Designing a minibinder for Streptomyces KilB

A binder for the Streptomyces protein KilB has to cover a mixed, largely helical surface. Alanines and leucines offer a nonpolar floor and tryptophans offer broad rings, but charged side chains lie among them. The problem is to bury the nonpolar surface without leaving those charges short of water or a partner.

Target sequence: MDWLAPVSAVIGGGIAVASGWTVERSRWKREDARQERDRRTALYADYLAAVLSAREQIWHASRWRELPRAERIALARNSLRDSQVYPMRDRILLVGSPRLGELSYEIVRRLTAYRDAVIEELDDSNAELHAAWDSINEARDALTVAMRTDLDSLRI

Starting binder, 69 residues: ESAFDEFLSRYFSKDVAAVLRKAAQPRSAGGAEELLELALAVFDRNDSYDGHDDRDGHHAHDAHDDHDR

All structures and effects described here are computed, with designs judged by interface scores, and none is measured by experiment. Each mutant is made from, and compared with, the best design so far, called the template. Edits always refer to binder residues.

Mutant 1. In Phe12Gln/Val42His, the original phenylalanine sits in a loop against target Ser53, Glu56 and Gln57, and the valine, in helix 3, rests on target Leu52. Predicted affinity falls sharply. His42 still meets that leucine, but Gln12 only grazes the target, the binder shifts, and its Ser13 loses its hydrogen bonds to target Glu56. The ring may help seat the binder, although a polar histidine beside leucine could also be costly.

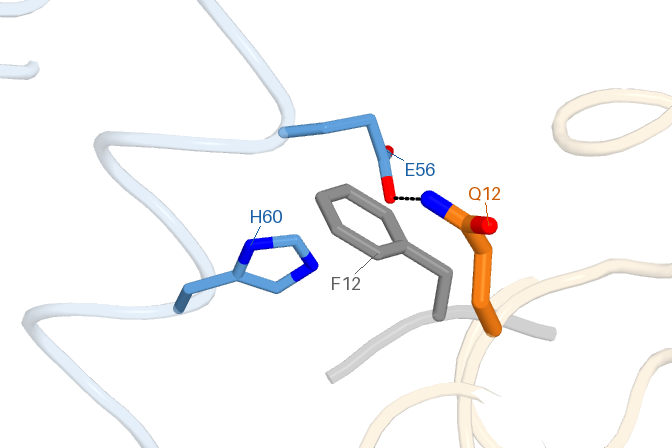
Phe12Gln near target Glu56 and His60, with the old binder laid onto the new pose; old side chains are gray, new ones orange and target residues blue. Only one of the repeated predictions is pictured each time, with dashes for its possible hydrogen bonds; the text follows the consensus of the predictions, so the two can differ.

Mutant 2. Arg10His/Phe12Leu/Asn46Trp replaces a helix 1 arginine lying on target Trp64, the same loop phenylalanine, and a helix 3 asparagine that skims target Arg55 and Trp133. The mutant is far inferior by the score. No reliable binding arrangement emerges, so there are no new contacts to interpret and no single edit can be blamed.

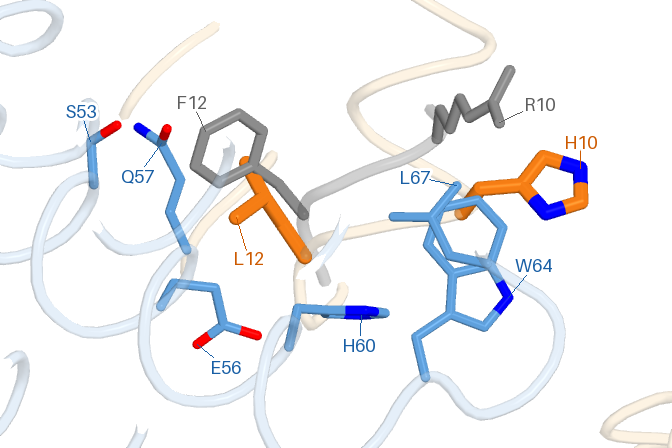
Phe12Leu and Arg10His with target Ser53, Glu56, Gln57 and Trp64.

Mutant 3. Leu20, in helix 2, lies against target Ala49 and Ser53, while Asp62, in helix 4, has no lasting contact. With Leu20Phe/Asp62Asn, predicted affinity falls steeply, and the binder cannot be placed with confidence. A ring may be awkward where leucine fits against two small residues, but this remains conjecture.

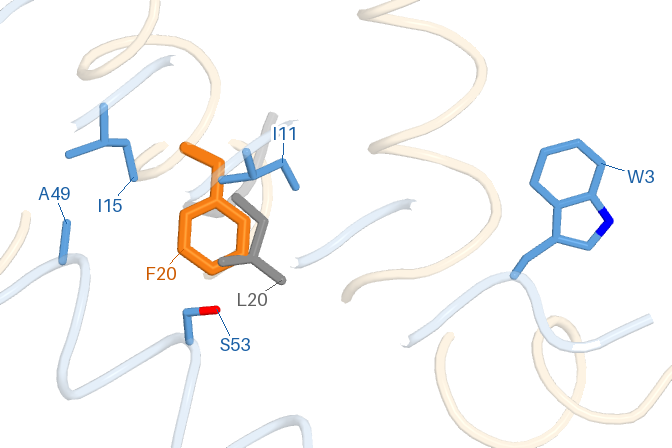
Leu20Phe with target Ile15, Ala49 and Ser53.

Mutant 4. Ala23Tyr/Glu33Ile/Asn46Tyr alters a helix 2 alanine that brushes target Asp46 and Ala49, a helix 3 glutamate paired with target Arg37, and the lightly engaged Asn46. By the score, the result is much inferior. Again the pose is uncertain. Two bulky rings arrive and a charge leaves, and their effects cannot be separated.

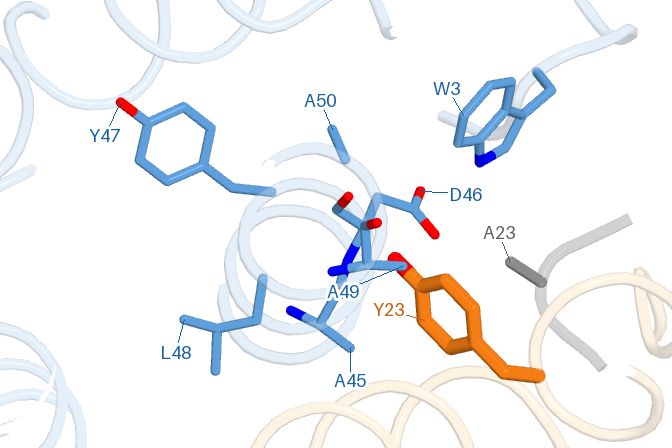
Ala23Tyr, laid onto the earlier design's pose, with target Ala45, Asp46 and Ala49.

Mutant 5. Ala39Val/Tyr49Pro changes a helix 3 alanine that scarcely reaches target Leu48 and Leu52. It also replaces a loop tyrosine that sits among target Trp59, Tyr114, Leu129, His130 and Trp133 and hydrogen-bonds to target Ser62 and Tyr114. Predicted affinity rises, and this mutant becomes the template. Val39 packs against target Leu48 and Ala49. Pro49 keeps target His130 and Trp133 and forms a backbone hydrogen bond to target Trp59. Better filling of the nonpolar floor, a stiffer loop, or both may outweigh the tyrosine's lost contacts.

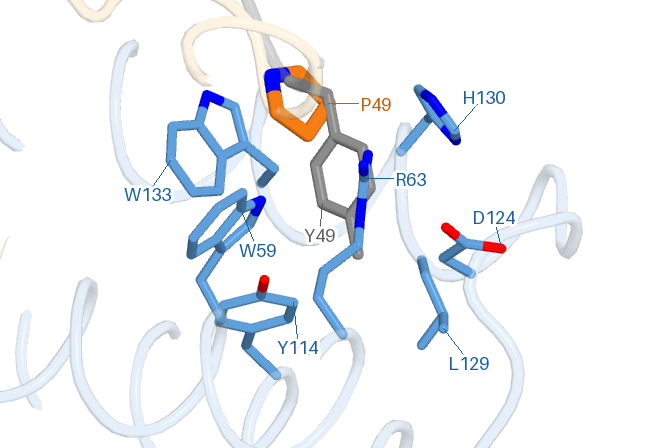
Tyr49Pro with target Trp59, Tyr114, His130 and Trp133.

Mutant 6. Leu20Phe/Phe43Leu swaps residue types between Leu20, now resting on target Ser53, and Phe43, which reaches from helix 3 to target Leu48, Val51, Leu52, Arg55 and Arg140. The mutant is inferior by the score. Phe20 adds contacts with target Ile15 and Leu52, so a ring can be accommodated there, while Leu43 retains only target Leu52 and Arg140. Reduced packing at 43 could contribute, but Phe20 is equally suspect, having appeared in mutant 3.

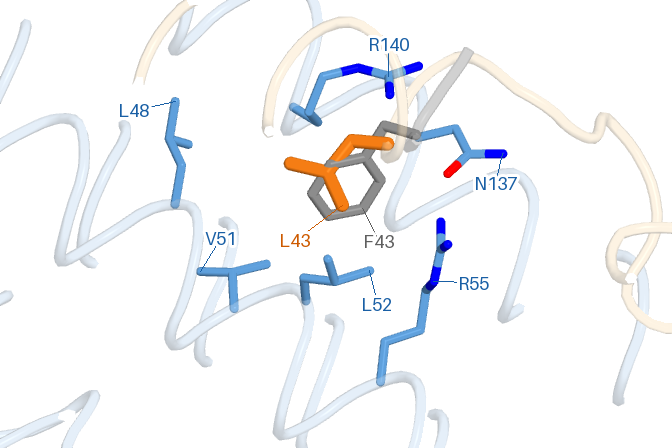
Phe43Leu with target Leu48, Val51, Leu52, Arg55 and Arg140.

Mutant 7. In Phe7Trp/Pro49Met, the old helix 1 phenylalanine touches target Trp3, and the proline lies on target His130 and Trp133. This pair is superior by the score and is carried forward. Met49 preserves the backbone bond to target Trp59 and extends to target Leu129. Trp7 only skims target Ser53 and Gln57, but binder Arg10 and Tyr11 make new contacts with target His60. The gain may come from methionine's reach or from a resettled helix 1.

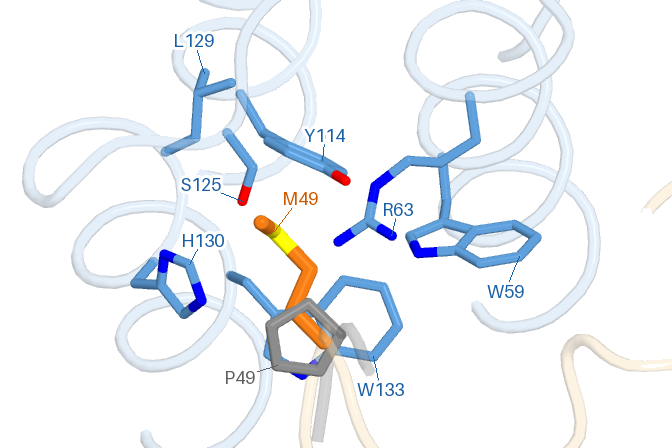
Pro49Met with target Trp59, Leu129, His130 and Trp133.

Mutant 8. Phe12Asn/Phe43Leu/Ser48Met removes the ring on target Ser53, Glu56 and Gln57, the ring around target Leu52, and a loop serine at the edge of target Trp133. A large fall in predicted affinity follows. Asn12 hydrogen-bonds to target Ser53, Leu43 covers less surface, and Met48 gains nothing. The binder moves, losing helix 1 contacts with target His60. New polar bonds apparently do not make up for the lost packing.

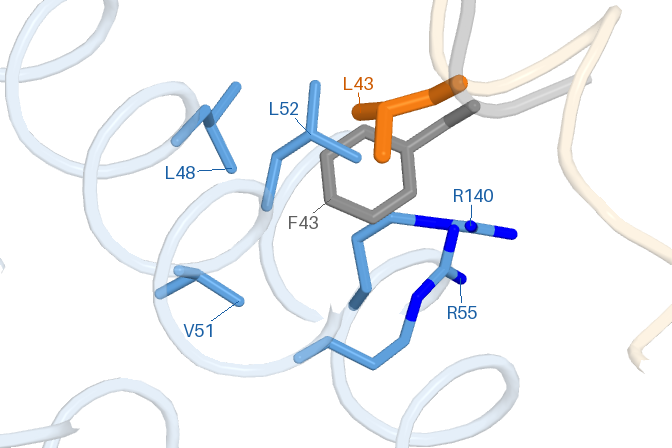
Phe43Leu with target Leu48, Leu52 and Arg140.

Mutant 9. Glu33Gln/Glu37Asp concerns two helix 3 acids. In this template, Glu33 hardly touches target Arg37 and Thr41, whereas Glu37 forms a salt bridge with target Arg148. Predicted affinity is essentially unchanged, and the template stays. Gln33 rests on target Thr41, and the shorter Asp37 loses the bridge. Either that ion pair is worth little, as is common near water, or small gains elsewhere offset it.

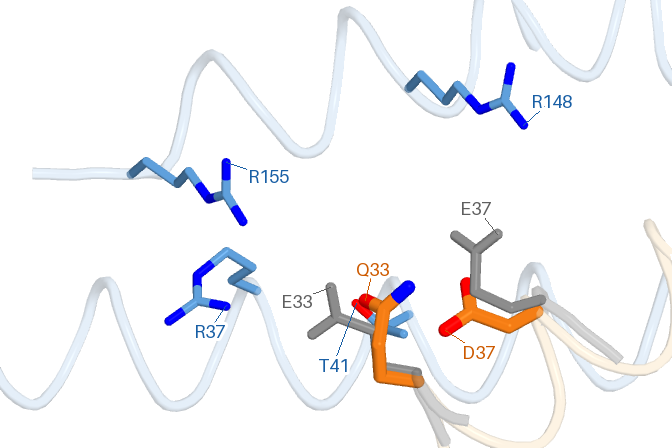
Glu33Gln and Glu37Asp with target Arg37, Thr41 and Arg148.

Mutant 10. Val16Leu/Ala23Lys/Asp65Leu enlarges a helix 2 valine lying on target Leu52 and Glu56, lengthens the alanine near target Asp46, and replaces a helix 4 aspartate with no steady partner. The score marks this mutant as inferior. Leu16 adds target Ser53, Lys23 meets target Asp46 without a salt bridge, and Leu65 stays unengaged. Binder Arg10 and Tyr11 lose contacts around target His60 and Trp64, perhaps because added bulk in helix 2 disturbs helix 1.

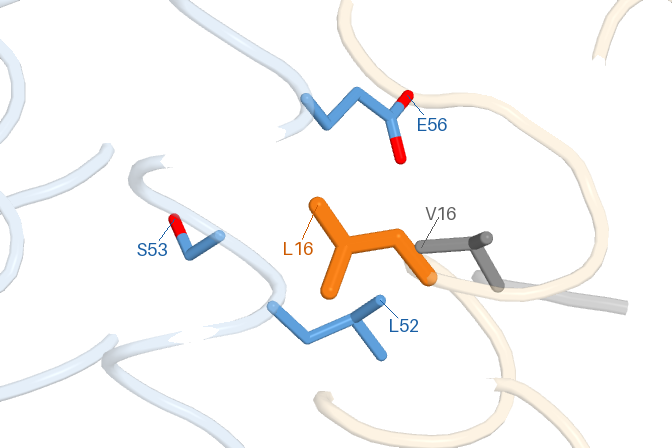
Val16Leu, with the old binder laid onto the new pose, beside target Leu52, Ser53 and Glu56.

Mutant 11. Leu35Phe/Phe43Ile/Met49Pro changes a helix 3 leucine on target Ala45, the broadly packed Phe43, and the methionine reaching target Leu129, His130 and Trp133. Predicted affinity rises, giving a new template. Phe35 stays on target Ala45, Ile43 keeps only target Leu52 and Arg140, and Pro49 gives up target Leu129. Elsewhere, binder Arg10 and Tyr11 bond to target Glu71, and binder Asp47 pairs with target Arg55, though binder Asp44 loses its bridge to target Arg140. The edited residues touch fewer partners, so the benefit may lie in how the whole binder settles. Evidently a ring at 43 is not required.

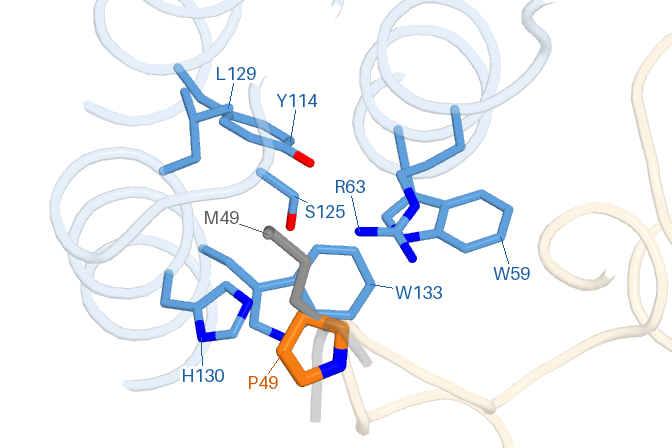
Met49Pro with target Trp59, Leu129, His130 and Trp133.

Mutant 12. Val42Ile/Arg55Leu alters a valine now barely reaching target Leu52 and a helix 4 arginine that pairs with target Glu56, lies on target Trp59 and His60, and hydrogen-bonds to the histidine. The mutant is level with the template by the score and is not adopted. Ile42 remains marginal, while Leu55 keeps the packing without the polar bonds. Covering the two rings may matter more here than carrying a charge.

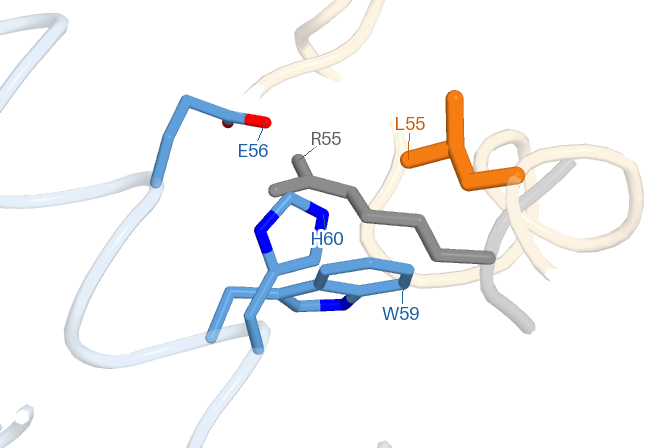
Binder Arg55Leu with target Glu56, Trp59 and His60.

Mutant 13. In Ala32Ser/Glu33Gln, the helix 3 alanine sits on target Thr41 and Ala42, and the glutamate is once more paired with target Arg37. Predicted affinity holds steady, as does the template. Ser32 keeps both contacts, while Gln33 loses the salt bridge. Together with mutant 9, this suggests that the charge at 33 is dispensable.

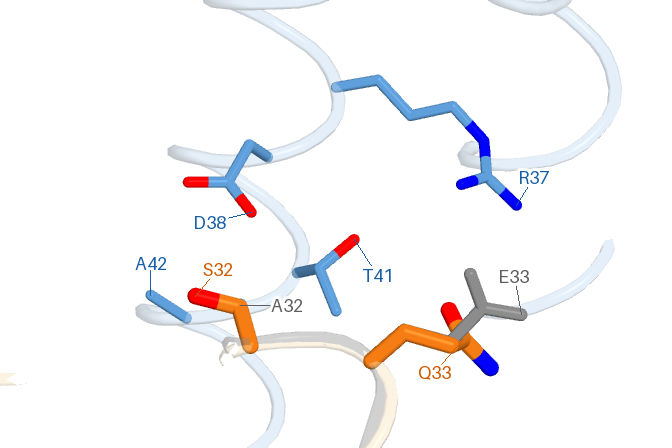
Ala32Ser and Glu33Gln with target Arg37, Thr41 and Ala42.

Mutant 14. Phe12Thr/Asp56Gln/His58Tyr replaces the ring on target Ser53, Glu56 and Gln57, along with two helix 4 residues lacking steady contacts. The mutant proves far inferior by the score. Binder Gln56 reaches target Trp59 and Tyr58 reaches target Arg63, but Thr12 merely grazes target His60. The pose changes and helix 1 loses its bonds to target Glu71. Every mutant lacking Phe12 has fared very poorly, which suggests an anchoring role, although each carries other edits too.

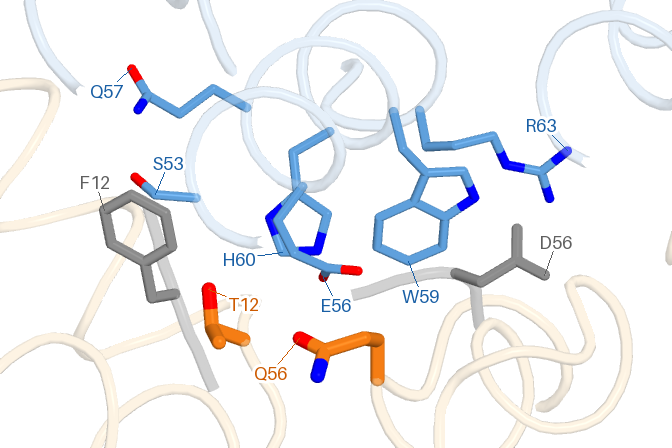
Phe12Thr and Asp56Gln with target Ser53, Glu56, Gln57, Trp59 and His60.

Mutant 15. Leu36Phe/Asp53Pro/His59Arg changes a helix 3 leucine on target Thr41 and Ala45, a loop aspartate on target Trp59, and an unengaged helix 4 histidine. There is no appreciable change in predicted affinity, and the edits are left behind. Phe36 additionally reaches target Tyr44, Leu48, Met147 and Arg148, while neither Pro53 nor Arg59 holds a contact. The extra packing may add little, or may be cancelled by the loss at 53.

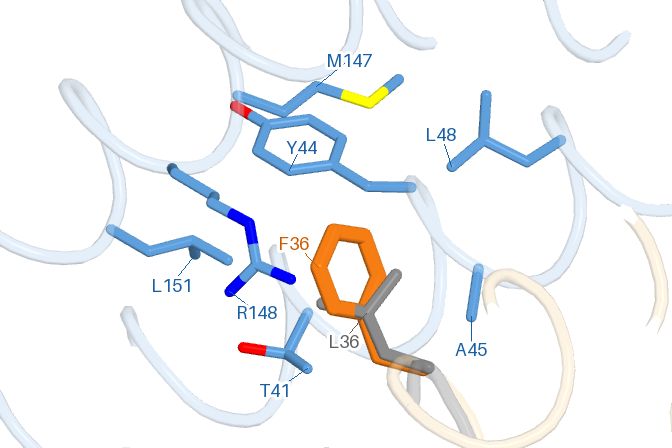
Leu36Phe with target Thr41, Tyr44, Ala45, Leu48, Met147 and Arg148.

Mutant 16. Arg10Ala/Leu20Gln shortens the arginine that lies on target Trp64 and pairs with target Glu71, and puts an amide in place of the leucine on target Ala49 and Ser53. Predicted affinity falls. Ala10 barely reaches the target, and binder Tyr11 also loses its bond to target Glu71. Gln20 stays on target Ser53 and hydrogen-bonds to the backbone of target Ala49, while binder Asp47 comes close to the like-charged target Asp141. Losing the helix 1 bonds is a plausible cause, though burying an amide may also cost something.

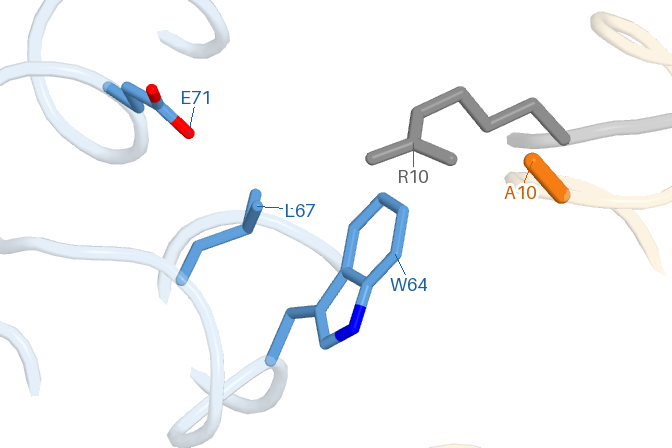
Arg10Ala with target Trp64, Leu67 and Glu71.

Mutant 17. Trp7Tyr/Ile43Leu replaces the tryptophan, now resting on target Asp82, and the isoleucine on target Leu52 and Arg140. By the score, this mutant is greatly inferior. Leu43 keeps the same partners, but Tyr7 only brushes target Gln57. The binder shifts, losing the bonds to target Glu71 and the bridge from its Asp47 to target Arg55. Tryptophan's size or isoleucine's branching near the backbone may help hold the pose; the contacts do not say which.

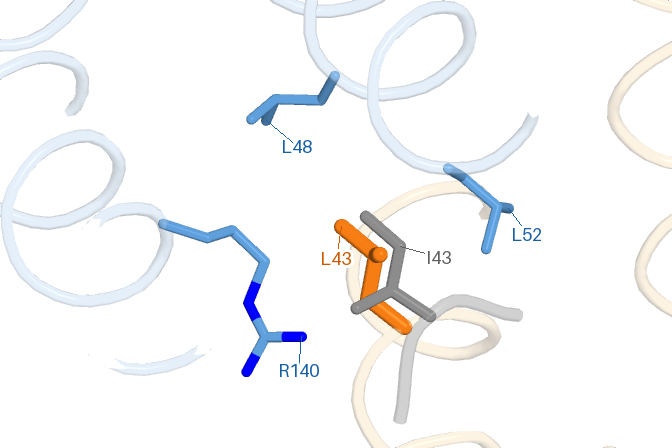
Ile43Leu with target Leu48, Leu52 and Arg140.

The best design is mutant 11, which carries Phe7Trp/Leu35Phe/Ala39Val/Phe43Ile/Tyr49Pro relative to the start. It is far superior to the starting binder by the score, and its interface is predicted with confidence.

Final sequence: ESAFDEWLSRYFSKDVAAVLRKAAQPRSAGGAEEFLELVLAVIDRNDSPDGHDDRDGHHAHDAHDDHDR

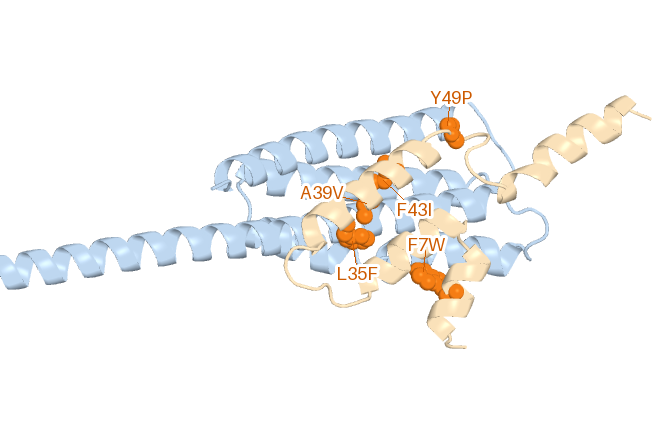
The final complex, with the target pale blue, the binder pale orange, and side chains that differ from the start as orange spheres.

The predictions favor nonpolar side chains along the target's Ala45, Leu48, Ala49 and Leu52, supplied by binder Val16, Leu20, Phe35, Leu36, Val39 and Ile43. They favor phenylalanine at binder position 12, over target Ser53, Glu56 and Gln57, and proline or methionine at 49, against target His130 and Trp133 with a backbone bond to target Trp59. In the best model, binder Trp7 rests on target Asp82, Arg10 and Tyr11 cover target Trp64 and bond to Glu71, and binder Asp47 pairs with target Arg55 and Arg140. The charge at binder position 33 and the salt bridges from 37 and 55 appear negotiable.

What the predictions disfavor, always in combination with other edits, is a smaller residue at binder position 12, leucine at 43, and replacement of Arg10, Leu20, Ala23 or Asn46. Above all, they argue against gaining a local contact at the price of unseating the binder.